# Side-chain swaps in a nanobody against a fish immunoglobulin domain

The target was an immunoglobulin domain-containing protein from the fish group Otophysi, possibly just one domain of it. The site lay mostly across β-strands, with an adjoining loop that presented a tryptophan.

Target sequence: MKILLIFTLCLISDGGASKKVTGYSGGGVLIKCKYDTEYREKQKYFCKGSVPGCSDQIKTGAKNEWINSGRFSLFDDTKSAEFSVMIRELTVEDTGTYHCGVDISWGNDIYTPVELKVKEGE

Starting nanobody (VHH): QVQLQESGGGLVQAGGSLRLSCTTSGRLSSIYILSWFRQAPGEEREFVGAIFVGSGSAYYADSVKGRFTISRDNAKNTFYLQMNSLKTEDTAVYYCAAFARDDDSDPETFRLYWGQGTQVTVSS

Co-folded model of the target and the binder:
Amino acid sequence: MKILLIFTLCLISDGGASKKVTGYSGGGVLIKCKYDTEYREKQKYFCKGSVPGCSDQIKTGAKNEWINSGRFSLFDDTKSAEFSVMIRELTVEDTGTYHCGVDISWGNDIYTPVELKVKEGE
Amino acid sequence: QVQLQESGGGLVQAGGSLRLSCTTSGRLSSIYILSWFRQAPGEEREFVGAIFVGSGSAYYADSVKGRFTISRDNAKNTFYLQMNSLKTEDTAVYYCAAFARDDDSDPETFRLYWGQGTQVTVSS
Repeated sequence: MKILLIFTLCLISDGGASKKVTGYSGGGVLIKCKYDTEYREKQKYFCKGSVPGCSDQIKTGAKNEWINSGRFSLFDDTKSAEFSVMIRELTVEDTGTYHCGVDISWGNDIYTPVELKVKEGE
Repeated sequence: QVQLQESGGGLVQAGGSLRLSCTTSGRLSSIYILSWFRQAPGEEREFVGAIFVGSGSAYYADSVKGRFTISRDNAKNTFYLQMNSLKTEDTAVYYCAAFARDDDSDPETFRLYWGQGTQVTVSS
């Protein structure tokens, strides 16, 4: 009887878990972050770093309007149950791990990881 | 790729009106959002307003709500910023921008393309 060694390297689990975003120095990107409709009224944010302890770049409870904070903008589209994050004036130092966050007041926040790679100019 | 070119900037007295134009070209079907930004000397570039291309819904920064309106002329591939009741603090270089689907990224991510900017000066 052959012993089947299950190969634990699954391409789907490595590449399919996070959004991959490519930007260019001096440019910008927009990222759509979907959420379950039960979280429509929760605050939404975009943070840099590992979780827990991710550093908020922008956070708002406002709905169906653009909120701006420095190089970041956020629009929470409650009809579509998604929010959009704009990042402008990208630099190579912006490369890193970010998260789309949903603030759960009395529980663990909901996170969707985003990997941003910023390449030198075009 | 998407290209954008602004026009219509100039000198206007406070309380006056001005209409900016942004002509778009390139891969227009890839555009998700068309927007206006502005930058005063020594300041960061500031969001002014945006229109979602699919729905046609437009949204504005609080500082310009009720005074500025975004519209489109699809036959000319041009969108506009109508600026009314102008104030001296509206003085800036105005940029049009597009967020359009990138060739090699997640289908829910969009690359920012800038125009070259047009100067608006509001005198008292």

Every structure and effect described here was computed by prediction, not measured. Numbering is sequential along each chain, with no antibody scheme.

In the starting model, the binder's CDR3 ran alongside a target strand, with E108, F110 and L112 making backbone hydrogen bonds to target K32, L30 and G28, respectively. Binder I33, F47, A50 and F52 gathered around target W66. Each swap was made on the working design, meaning the best variant up to that point.

## Round 1: Y59→W

With Y59→W introduced, the predicted verdict for binding was severe impairment. The CDR2 tyrosine had rested against target N64 and F75, and the variant could not be placed reliably on the target. The larger indole may not have fitted that space.

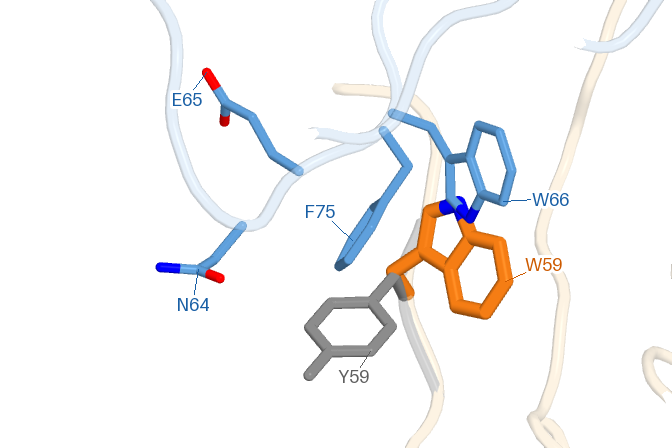
Y59→W overlaid on the earlier pose, with the old side chain gray, the new one orange, and target N64, E65, W66 and F75 blue. Dashes in these pictures mark polar contacts in a single prediction; only those that persist from model to model count as bonds in the text.

## Round 2: A50→Y

A50→Y went down as probably a much worse binder. This CDR2 alanine had touched target W66, and the tyrosine version gave no dependable pose. With three other binder side chains already around that tryptophan, crowding was a plausible cause.

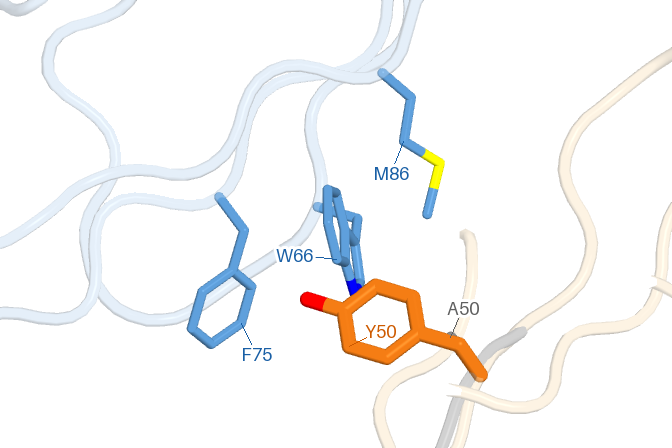
A50→Y overlaid on the earlier pose, with target W66, F75 and M86.

## Round 3: Y59→N

Due to Y59→N, the modelled interaction was badly undermined. No trustworthy complex emerged, but a short polar amide would be unlikely to reproduce the ring's packing against target N64 and F75. Together with round 1, this suggested that tyrosine's size and shape both mattered.

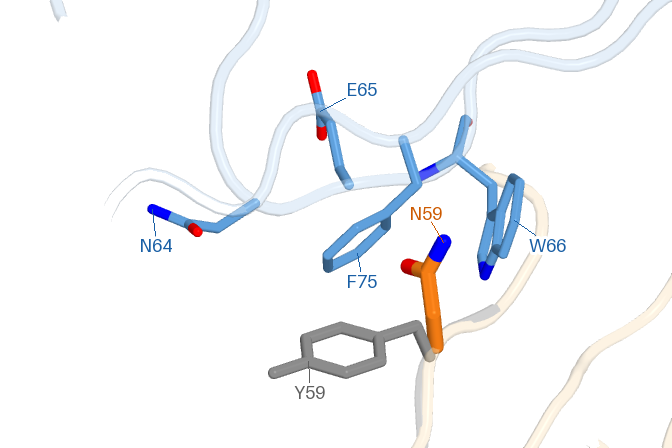
Y59→N overlaid on the earlier pose, near target N64, W66 and F75.

## Round 4: T109→V

Predicted affinity after T109→V stood far below that of the working design. The CDR3 threonine had lain against target V21 and I31, whereas the variant's placement was uncertain. Valine has nearly the same shape and should suit such nonpolar neighbors, so the contacts did not explain the loss.

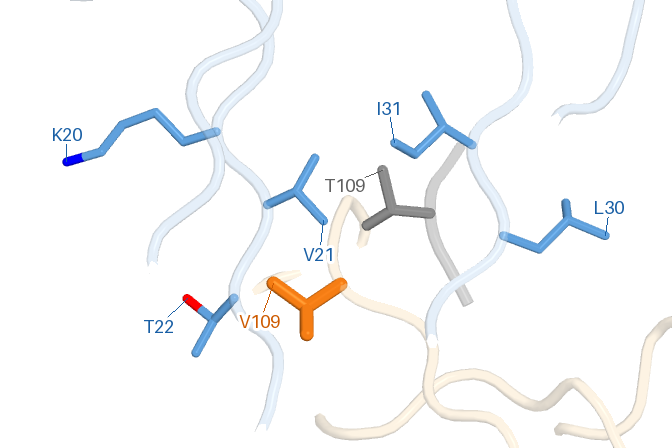
T109→V overlaid on the earlier pose, near target V21, L30 and I31.

## Round 5: S105→R

Once S105→R was introduced, the computed interaction weakened sharply. The CDR3 serine had no consistent target partner, and the arginine variant yielded no reliable structure to inspect. A long, positive side chain may have been unwelcome near target lysines such as K20.

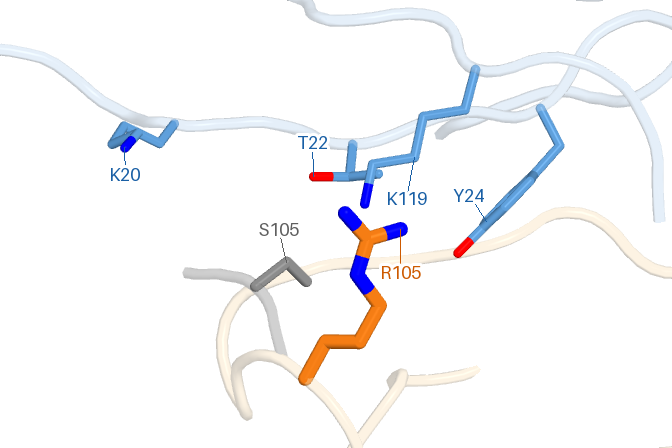
S105→R overlaid on the earlier pose, with target K20, T22, Y24 and K119.

## Round 6: D102→H

For D102→H, the verdict was a large drop in predicted binding. The aspartate had made no lasting contact with the target, and the variant had no convincing pose, so contacts offered no explanation. An effect on the shape or charge of CDR3 was possible. The starting sequence remained the working design.

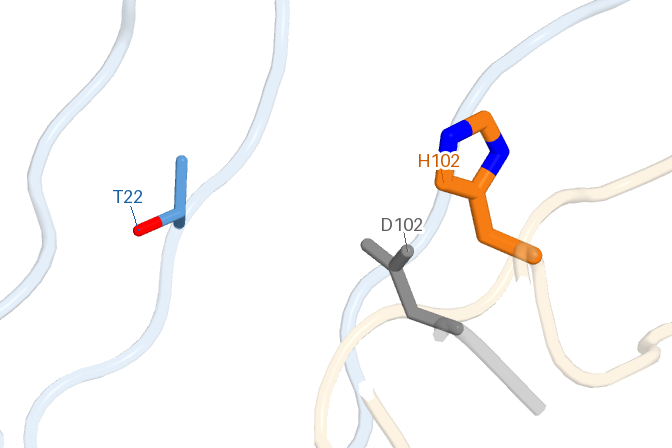
D102→H shown with target T22.

## Round 7: R111→L

R111→L registered as probably a better binder. The CDR3 arginine had leaned on target Y24 and formed a salt bridge with target E122, while leucine only grazed target T22, G23, Y24, G28 and V29.

Exposed salt bridges often contribute little, because water competes for both charges. A compact, nonpolar residue may also have sat more easily between binder F110 and L112, which paired with the target's backbone. The swap was carried forward.

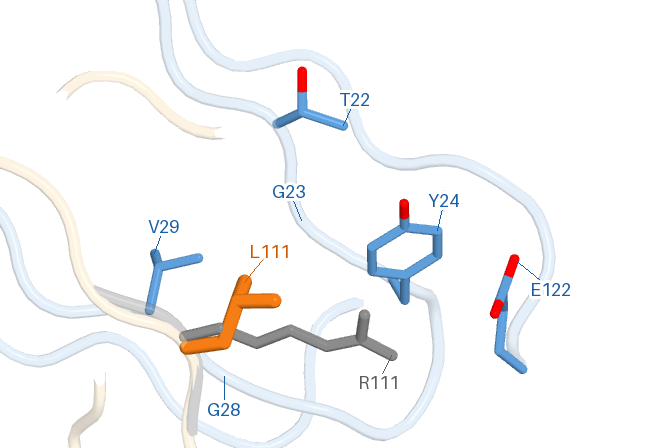
R111→L with target T22, Y24, G28, V29 and E122.

## Round 8: F99→L

F99→L heavily undermined the predicted interaction. This CDR3 phenylalanine had covered a hydrophobic patch formed by target V29, L30 and M86, and the leucine variant could not be positioned with confidence. Leucine is also hydrophobic, so the ring's reach and flat face were probably what it lacked.

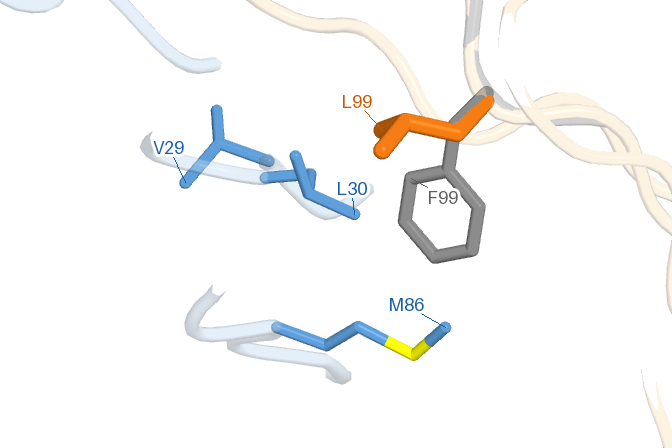
F99→L overlaid on the earlier pose, with target V29, L30 and M86.

## Round 9: I33→L

Expected affinity after I33→L stood above that of the working design. Both isomers packed against target W66 from CDR1, so the gain came with no new partner. Moving the branch point one carbon away from the backbone may have improved the fit to the indole. The working design became R111→L + I33→L.

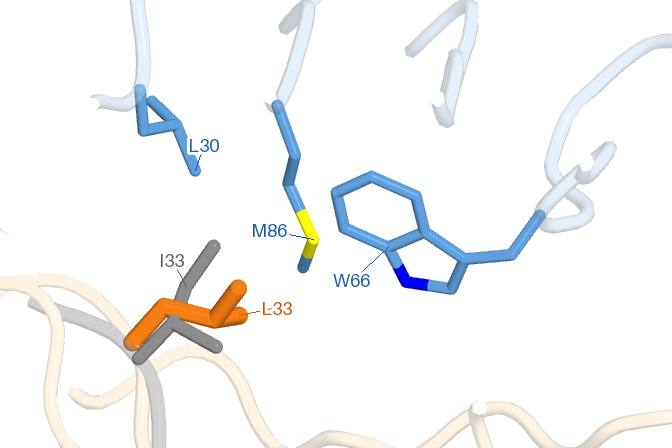
I33→L with target L30, W66 and M86.

## Round 10: T109→V

Once T109→V was introduced on this background, the modelled interaction strengthened. Threonine had contacted target V21 and I31, and valine retained only V21. Replacing a hydroxyl with a methyl could suit that nonpolar spot, but this alone could not account for the result, since the same swap fared far worse in round 4.

The difference was the presence of R111→L + I33→L, and neither was separately tested with valine. A swap's effect can depend on the rest of the sequence. T109→V joined the working design.

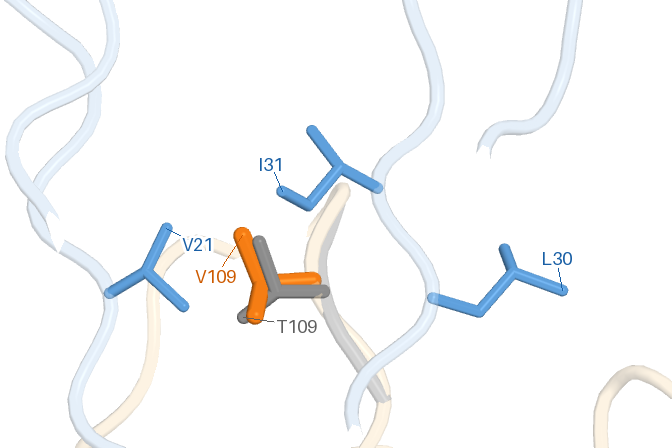
T109→V with target V21, L30 and I31.

## Round 11: L112→I

With L112→I in place, the computed verdict was much poorer binding. Isoleucine preserved both the backbone hydrogen bond and the packing between this CDR3 position and target G28. Elsewhere, target M86 traded binder F47 for F37, and binder F52 lost its contact with target W66.

Branching next to the backbone may have shifted how the nanobody sat, although the local contacts showed no fault. Leucine stayed.

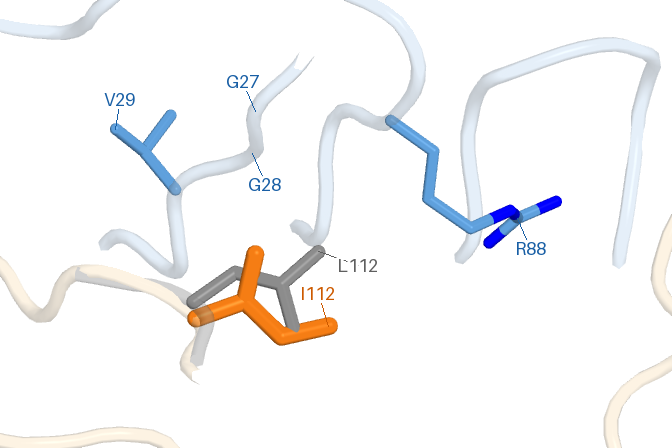
L112→I with target G27, G28, V29 and R88.

## Round 12: L33→M

L33→M was marked as probably a worse binder. Methionine kept leucine's contact with target W66 and also reached target L30. However, binder Y32 lost a hydrogen bond to target E82, binder F52 came off target W66, and target M86 again switched from binder F47 to F37. The longer, more flexible chain seemingly gained its extra contact at its neighbors' expense.

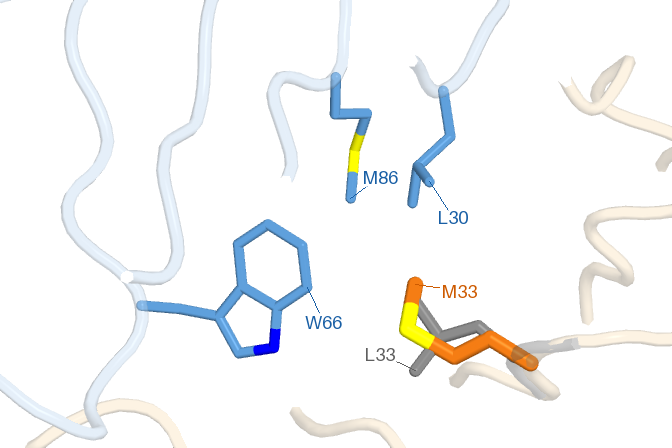
L33→M with target L30, W66 and M86.

## Round 13: F99→Q

Owing to F99→Q, the predicted interaction was greatly weakened. Of the ring's target partners, V29, L30 and M86, glutamine held only L30. Binder D106 also parted from target K19, and binder F37 replaced F47 against target M86. As in round 8, the patch appeared to need a broad hydrophobic ring.

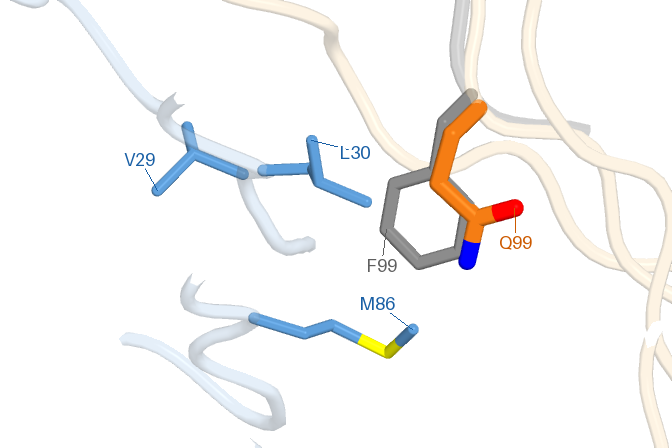
F99→Q with target V29, L30 and M86.

## Round 14: S105→Q

Modelled affinity after S105→Q rose above that of the working design. Where serine had no regular partner, glutamine lay against target T22 and hydrogen-bonded to its backbone. That apparently outweighed losing the bond from binder Y32 to target E82 and the packing of binder F47 on target M86.

A neutral amide offered more reach than serine without arginine's charge, though arginine had been tried on a different background. The swap was kept.

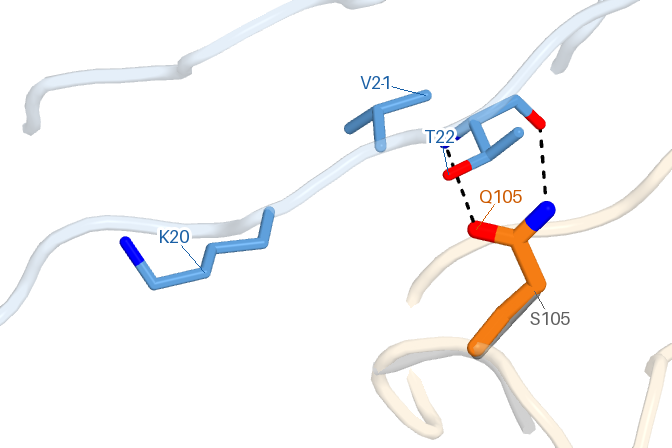
S105→Q with target K20, V21 and T22.

## Round 15: L111→H

Once L111→H was made, the predicted interaction weakened greatly. In place of leucine's light contacts, histidine packed against target V29 and hydrogen-bonded to the backbone of target T22, while binder Q105 lost its hold on T22 entirely. The two binder residues may have competed for that spot. Binder D62 also moved clear of the like-charged target E65, but this did not rescue the variant.

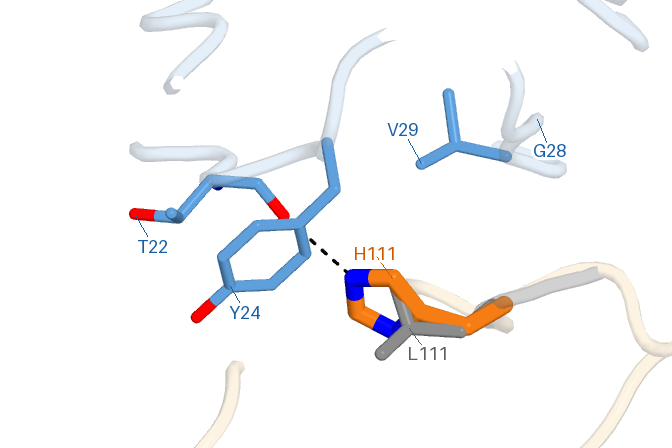
L111→H with target T22, Y24, G28 and V29.

## Round 16: Q105→N

For Q105→N, the predicted verdict for binding was essentially no change. Asparagine reproduced glutamine's packing and backbone hydrogen bond at target T22, and binder L111 settled against target Y24. The amide seemed to matter more than its exact reach. The working design kept glutamine.

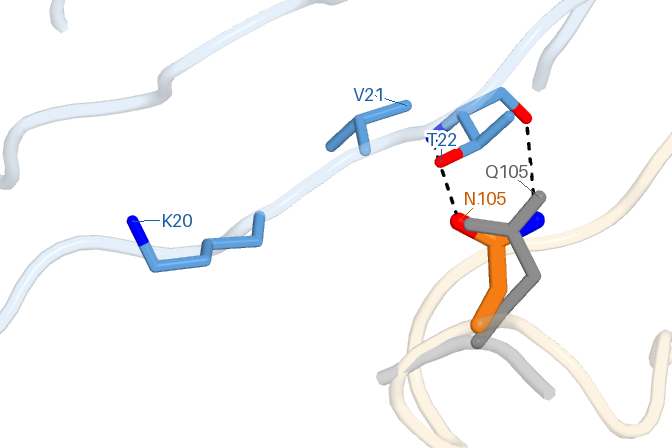
Q105→N with target K20, V21 and T22.

## The resulting design

The top-ranked variant carried I33→L + S105→Q + T109→V + R111→L. Its predicted binding was far better than the start's, and its interface was modelled with confidence.

Final sequence: QVQLQESGGGLVQAGGSLRLSCTTSGRLSSIYLLSWFRQAPGEEREFVGAIFVGSGSAYYADSVKGRFTISRDNAKNTFYLQMNSLKTEDTAVYYCAAFARDDDQDPEVFLLYWGQGTQVTVSS

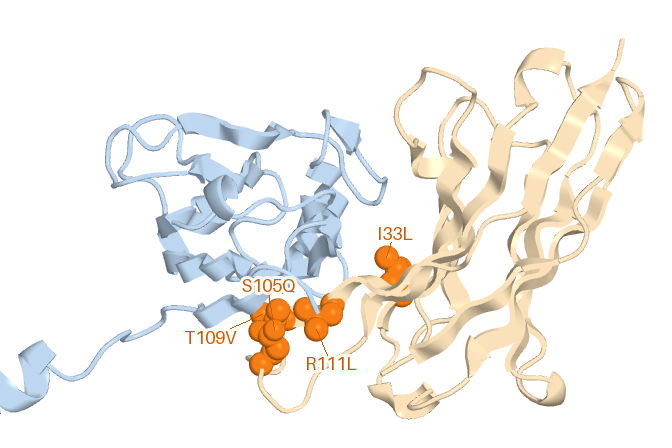
The whole final complex, with the target pale blue, the binder pale orange, and the side chains from I33→L + S105→Q + T109→V + R111→L as orange spheres.

## What this target wants from a binder

The predictions favored a CDR3 paired with the target's strand, through backbone bonds from binder E108, F110 and L112 to target K32, L30 and G28. Around that pairing, they preferred phenylalanine at binder 99 over the hydrophobic patch, a neutral amide at binder 105 to reach target T22, and a lightly touching leucine at binder 111. Valine at binder 109 was favored only in the background with leucines at 33 and 111.

Around target W66 and F75, the models preferred binder L33, a small residue at 50 and tyrosine at 59. Binder aromatics Y32, F37, F47 and F52 also lined the interface, and salt bridges joined binder E108 to target K19 and K34, and binder K65 to target E65. None of those positions was varied, so their needs remained untested.

On the binder, the predictions argued against losing the ring at 99, adding a bulky ring at 50, resizing 59, or using isoleucine at 112, methionine at 33, arginine at 105 or histidine at 102 or 111. They also cautioned against judging a swap by its own new contacts, since these sometimes came with losses elsewhere in the interface.